Scientist: The target is a DUF6431 domain-containing protein from a Peptococcaceae bacterium.

Target sequence: MIILREHVTVEKYIESFAAGCPESLKPTVCPSCGYEGKLHRHGRYLRKLFMVGGEFEIPIYRFKCPCCKKAVGLLPSFVCEGSQVGLSIHEEVLRKRSEGESLVKIENTLIVAGGPYSERTLWRWTRMWDIKLRIAAAGLWKYILTSMPHLTLLVGKLLPRDEWGHLFSAFKQLREKAGLLEHLSVAAAGGV

Starting minibinder: MSKSFIAAVKALLEDIVGREFSQEEAEKVGKVLMNAESREELRERLKEIGLSDEEIEKIMREYQ

The predicted pose of the binder on its target:
Amino acid sequence: MIILREHVTVEKYIESFAAGCPESLKPTVCPSCGYEGKLHRHGRYLRKLFMVGGEFEIPIYRFKCPCCKKAVGLLPSFVCEGSQVGLSIHEEVLRKRSEGESLVKIENTLIVAGGPYSERTLWRWTRMWDIKLRIAAAGLWKYILTSMPHLTLLVGKLLPRDEWGHLFSAFKQLREKAGLLEHLSVAAAGGV
Amino acid sequence: MSKSFIAAVKALLEDIVGREFSQEEAEKVGKVLMNAESREELRERLKEIGLSDEEIEKIMREYQ
């Protein structure tokens, strides 16, 4: 899969991609073989997406590498690969956890599209995101400090829920439209 | 498992447990963290890897 590097709202994405993937946003590098050049259009499919703002149906465009013949999908940055649950819902869970809420409490109180989400599901998400955080944290902090170079960081070993809390607090000051996990998703995918 | 995944798990475990982990330990624990389907399974498989009861409970507490 390739992650669209440009952050757009789900509503803007649906509007902008209604008639097809814009030519300027077509992938130019095959993630499987490294071929450099325009990949060929290879259909689309509709995907149900649950977000904090509601339920959506979005087009996912596919492309074929002319070199290795493998097909790849182009995902907007607000999508979680292999899931109908958008990153905004994951982010809300991580934020509540960082504020001290137990997974059982989150299960019982979280009212969002596609729910309810079981405590077991939330448990799997937190383990996954904590590992992903360790991969991406340095890049996320570098991005934040580029915009706010005087921000004082706490140094030392932090439990994951505390680091999430510091990141959410710092990132809120950036006033970005895209959420923390959308930025993490683009950073983790690596730009090619 | 990729080198970056193993390094991430190593850093995560050292923060949670408070002791140094080898790359081999981190790889084994990382697989269990990603694949365990219940808290009971997670606890059992961490014991099989060789973590102490105290270390296991630190991990379990983080994900209660």

Colleague: Structures and outcomes here are computed, not measured, and each effect comes from comparing predicted interfaces.

Scientist: What does the binder edit A8V do?

Colleague: A8, in helix 1, rests against target I135. Predicted binding is weaker with valine, so alanine stays. The placement of this design is uncertain, so its contacts cannot explain why.

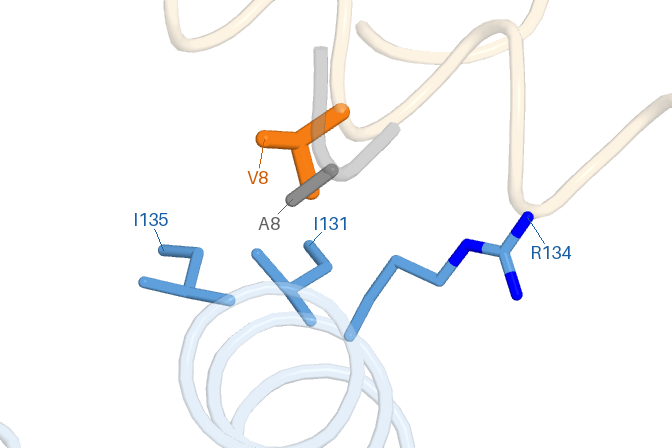
A8V near target I131, R134 and I135, with the old side chain gray, the new one orange and target residues blue. In every panel, a dashed line is a polar contact in that particular model; only those that persist from model to model count as bonds in the text.

Scientist: And S38D?

Colleague: S38 is a loop residue that grazes target W123. The calculation favors the edit, making this the best design so far. D38 only brushes target R120 and W123, and binder E37 loses its salt bridge to R120. Extra negative charge may suit this arginine-rich surface, though no firm new contact shows it.

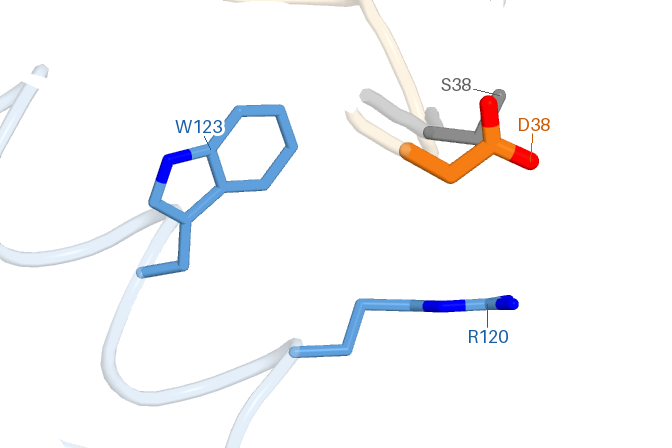
S38D beside target R120 and W123.

Scientist: Building on that, what about A11S?

Colleague: A11, in helix 1, just reaches target R134. Serine is predicted to boost binding and is kept. It lies against R134 and hydrogen-bonds to it through both backbone and side chain. The small hydroxyl probably turns a glancing contact into a specific one.

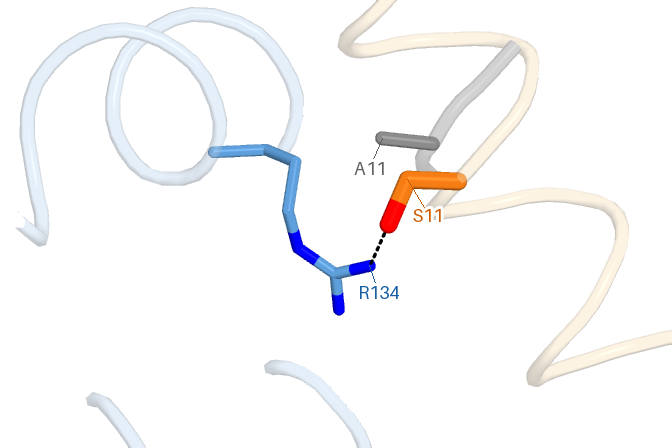
A11S beside target R134.

Scientist: How does E62Q fare?

Colleague: E62, in helix 4, hydrogen-bonds through its backbone to target R97. Predicted binding is about the same, so glutamate stays. Glutamine keeps that bond, which needs no particular side chain, and this may explain the tie.

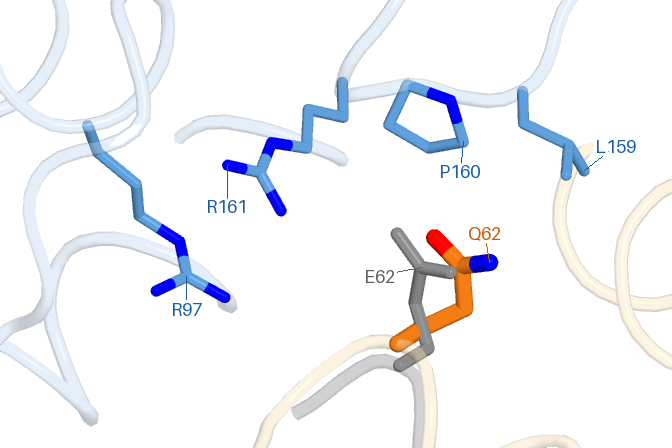
E62Q with target R97, L159, P160 and R161.

Scientist: What about shortening an acid, with E37D?

Colleague: In the best design so far, this loop glutamate forms a salt bridge with target R124. The calculation has no real preference, and E37 remains. Aspartate only skims target R120, W123 and R124, suggesting that the bridge contributes little.

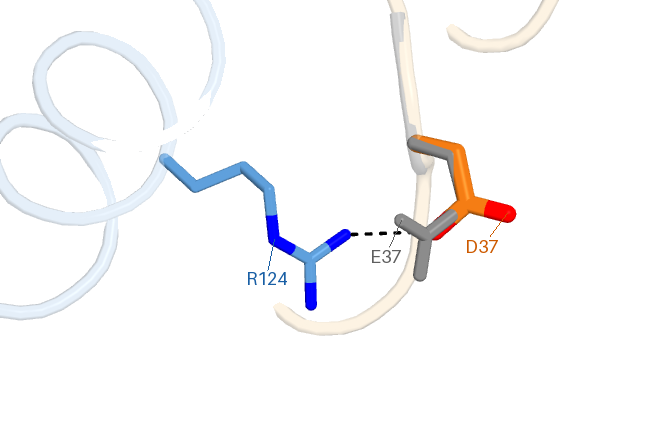
E37D near target R124.

Scientist: What happens with L12R+Q64A?

Colleague: L12, in helix 1, nestles against target R134 and P160, while the terminal Q64 brushes target L103 and W123. Predicted binding is much weaker, and both edits are dropped. R12 hydrogen-bonds to the backbone of target G156 but puts its positive charge against R134, while A64 grazes W123. Despite gains elsewhere, binder A8 loses its contact with R134, S11 its backbone bond to R134, and V9 its contact with target I131. Repulsion may unsettle helix 1, but neither edit is tested alone.

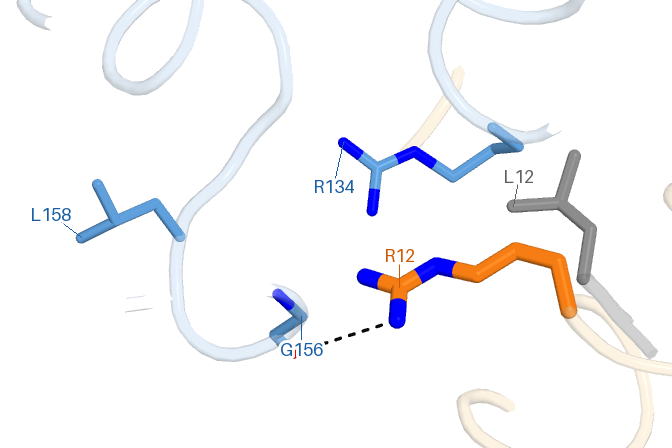
L12R with target R134, G156 and L158, the old binder overlaid on the new pose.

Scientist: And F5D?

Colleague: F5, in helix 1, leans on target I131. The calculation disfavors aspartate, so F5 stays. D5 contacts target I135 instead, and binder D38 gains a salt bridge to target R120. A small, charged group probably covers these isoleucines less well than an aromatic ring.

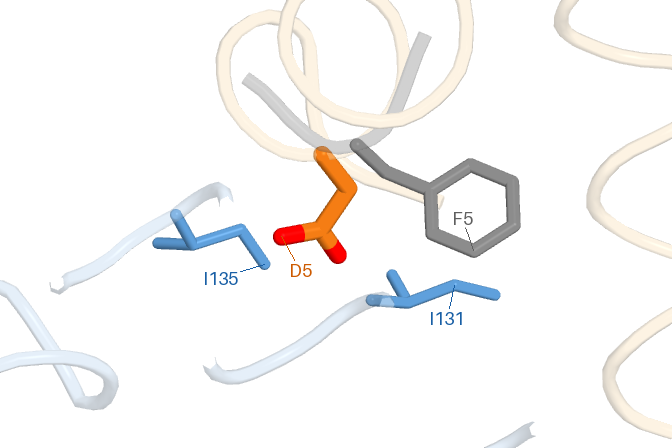
F5D beside target I131 and I135.

Scientist: What does R61K+Q64D do?

Colleague: R61, in helix 4, has no consistent target contact, and Q64 only skims target L103 and W123. Predicted binding is stronger, and both edits join the best design so far. The backbone of K61 hydrogen-bonds to target R161. D64 forms a salt bridge with R161 and a backbone-to-backbone bond with L103.

Binder E62 also gains a salt bridge to target R97, contact with target P160 and a bond to the backbone of R161, although binder Y63 loses its backbone bond to W123. The C-terminal end seems better anchored, but neither edit can take sole credit.

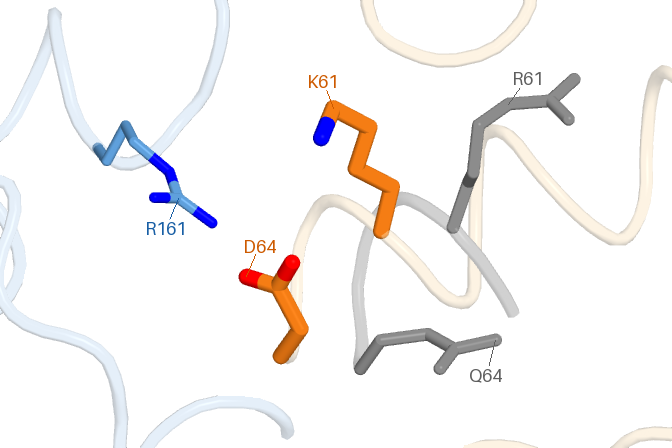
R61K+Q64D beside target R161.

Scientist: How about S4E?

Colleague: S4, in helix 1, lightly touches target I135. Predicted binding hardly moves, so serine stays. Glutamate makes the same marginal contact, probably too peripheral to matter.

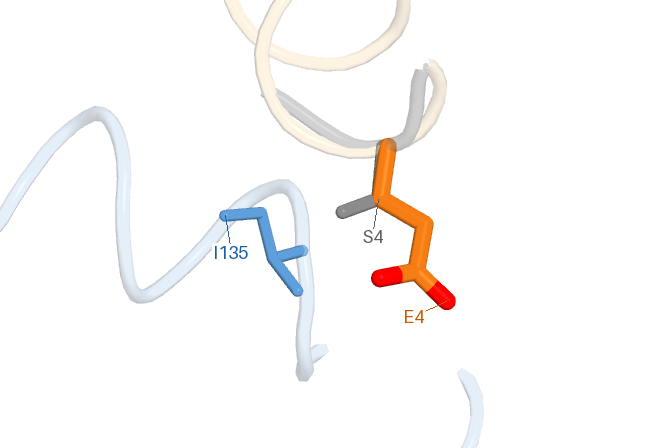
S4E near target I135.

Scientist: And N35E?

Colleague: N35, in helix 2, makes no lasting contact with the target. The calculation rates the designs about equally, and the edit is set aside. Glutamate finds no partner either.

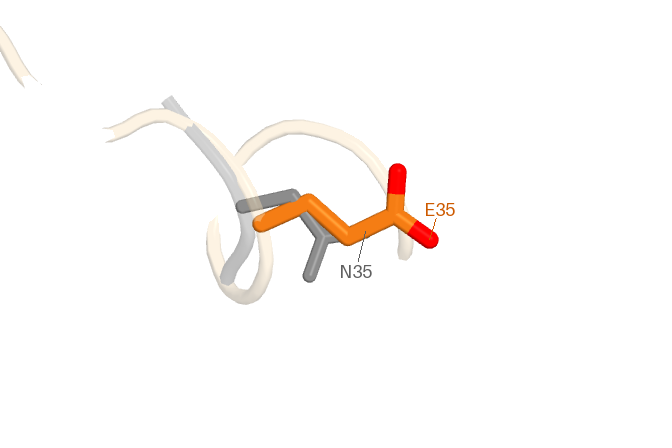
N35E, with no target residue close enough to draw.

Scientist: What about a hydrophobic edit, K58L?

Colleague: K58, in helix 4, has no regular partner on the target. Predicted binding is essentially unchanged, so lysine remains. Leucine also stays off the interface, presumably with no target surface to bury.

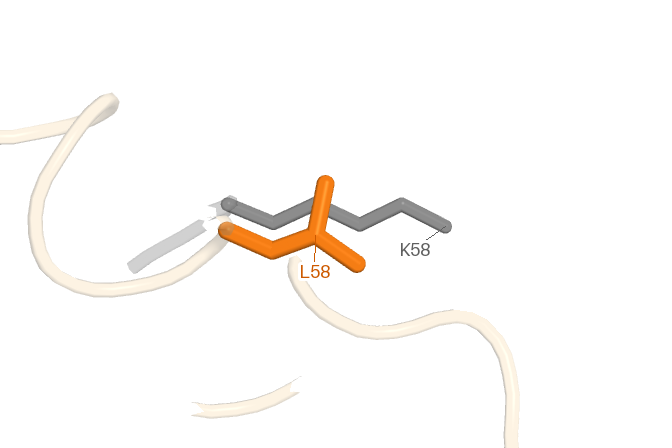
K58L, with no target residue nearby to show.

Scientist: What if S4E is paired, as S4E+Q23E?

Colleague: S4 grazes target I135, and Q23, in helix 2, lacks a steady target contact. The pair is neutral in the calculation and is not kept. Neither glutamate gains a partner, so added negative charge alone seems insufficient.

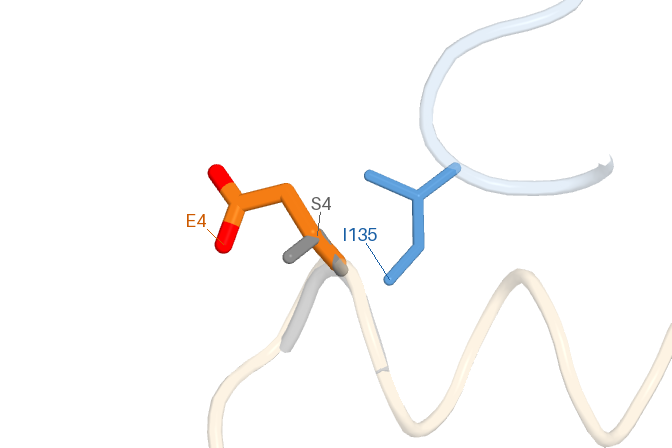
S4E, from the paired design, near target I135.

Scientist: What does A8D do?

Colleague: A8 now sits against target R134 and I135. Aspartate is predicted to diminish binding sharply, so alanine stays. D8 touches the same residues, and binder L12 gains contact with target I131, so the contacts alone don't explain it. Since valine is also disfavored, space may be tight, and partly burying a charge could add to the cost.

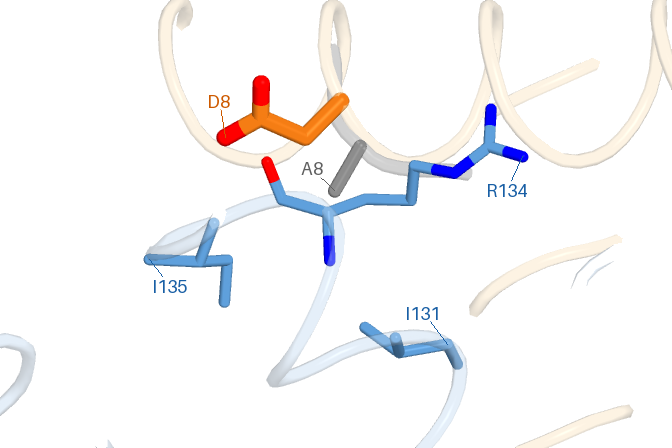
A8D with target I131, R134 and I135.

Scientist: And D15A+I49V?

Colleague: D15, in helix 1, forms a salt bridge with target R134, lies against target K157 and L158, and hydrogen-bonds to the backbone of L158. I49, in helix 3, has no stable target contact. Predicted binding is weaker, and neither edit is kept. A15 retains only the K157 contact. Losing the carboxylate's bonds is the likely cause, though I49V could affect the binder's own packing.

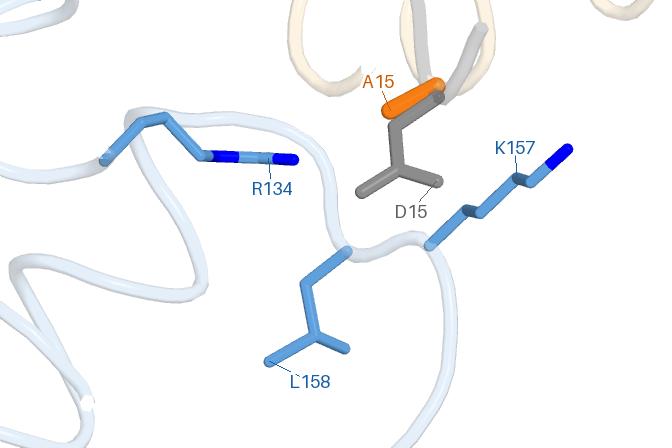
D15A with target R134, K157 and L158.

Scientist: How does E62W fare?

Colleague: E62 now has salt bridges and hydrogen bonds to target R97 and R161 and rests on target P160, though it lies near the target's acidic D130. The calculation strongly disfavors tryptophan, so E62 stays. W62 keeps the bonds from its own backbone, hydrogen-bonds to D130 and covers target L159, P160 and R161, but the salt bridges vanish.

Despite some gains in helix 1, binder D15, I16 and Y63 lose packing against target L158, P160 and R97, respectively. The bulky ring may displace its neighbors. Lost charge may matter too, since the tolerated E62Q comes from a design without the R97 bridge.

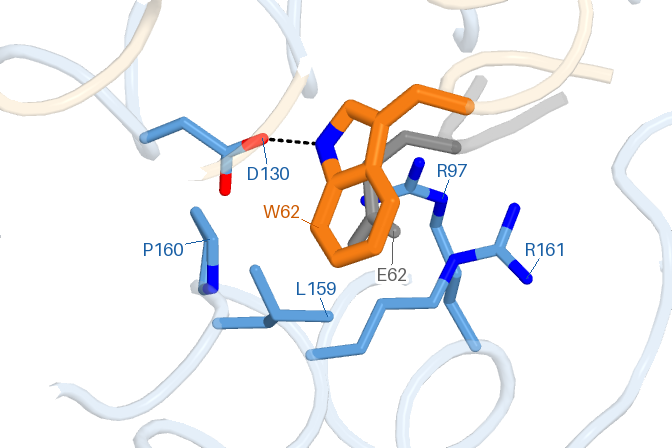
E62W among target R97, D130, L159, P160 and R161.

Scientist: What about R39S?

Colleague: R39, in helix 3, forms a salt bridge with target E119 and lies against target W123. With serine, predicted binding is far weaker, so arginine remains. S39 loses the bridge and scarcely reaches W123. Binder E62 and D64 also lose bonds to the target's backbone, although binder E37 and Y63 regain earlier contacts. Arginine probably supplies both the reach and the charge this spot needs.

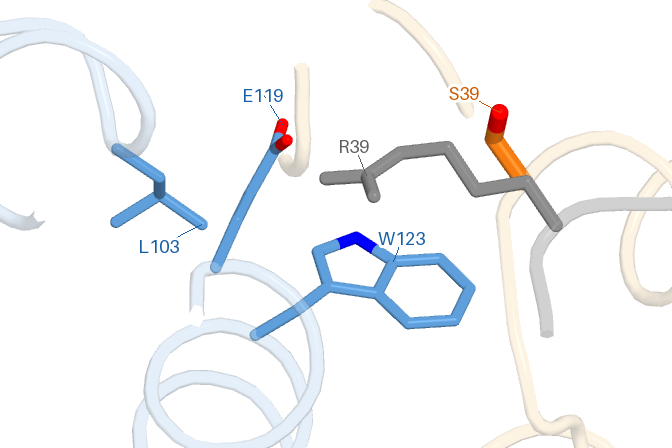
R39S with target L103, E119 and W123.

Scientist: Which design is best overall?

Colleague: The one carrying A11S+S38D+R61K+Q64D, whose predicted binding is much stronger than the starting design's.

Its sequence is: MSKSFIAAVKSLLEDIVGREFSQEEAEKVGKVLMNAEDREELRERLKEIGLSDEEIEKIMKEYD

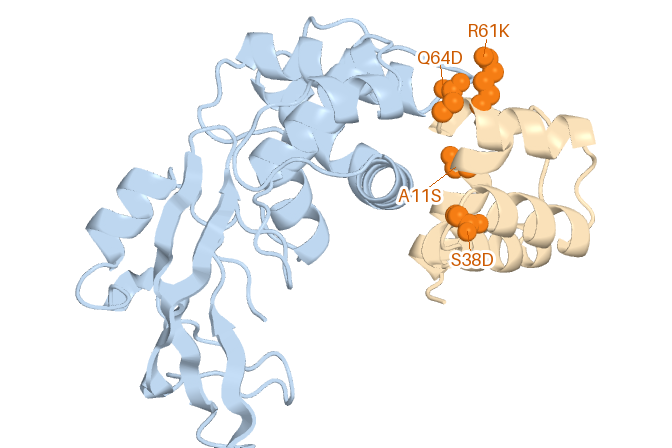
The whole final complex, with the target pale blue, the binder pale orange and side chains that differ from the start as orange spheres.

Scientist: So what does this target want from a binder?

Colleague: The predictions favor nonpolar cover for target M128, I131, I135 and P160, supplied by binder F5, A8, V9, L12, I16 and M34, with position 8 kept small. Around target R134, they favor a small hydroxyl at binder position 11 and probably an acid at 15. Binder position 39 is best served by a long, positive side chain reaching target E119 and W123.

At the binder's C-terminal end, the favored design sets the acids E62 and D64, alongside K61, against the patch formed by target R97 and R161, while binder Y63, never edited, hydrogen-bonds to target D130. Aspartate at binder position 38 is also favored, for less clear reasons.

The predictions argue against acids at binder positions 5 and 8, a bulky ring at 62, a short side chain at 39 and probably a positive charge at 12. Charge appears useful where it meets a complementary part of the target, while the edits at peripheral binder positions 4, 23, 35 and 58 leave predicted binding about the same.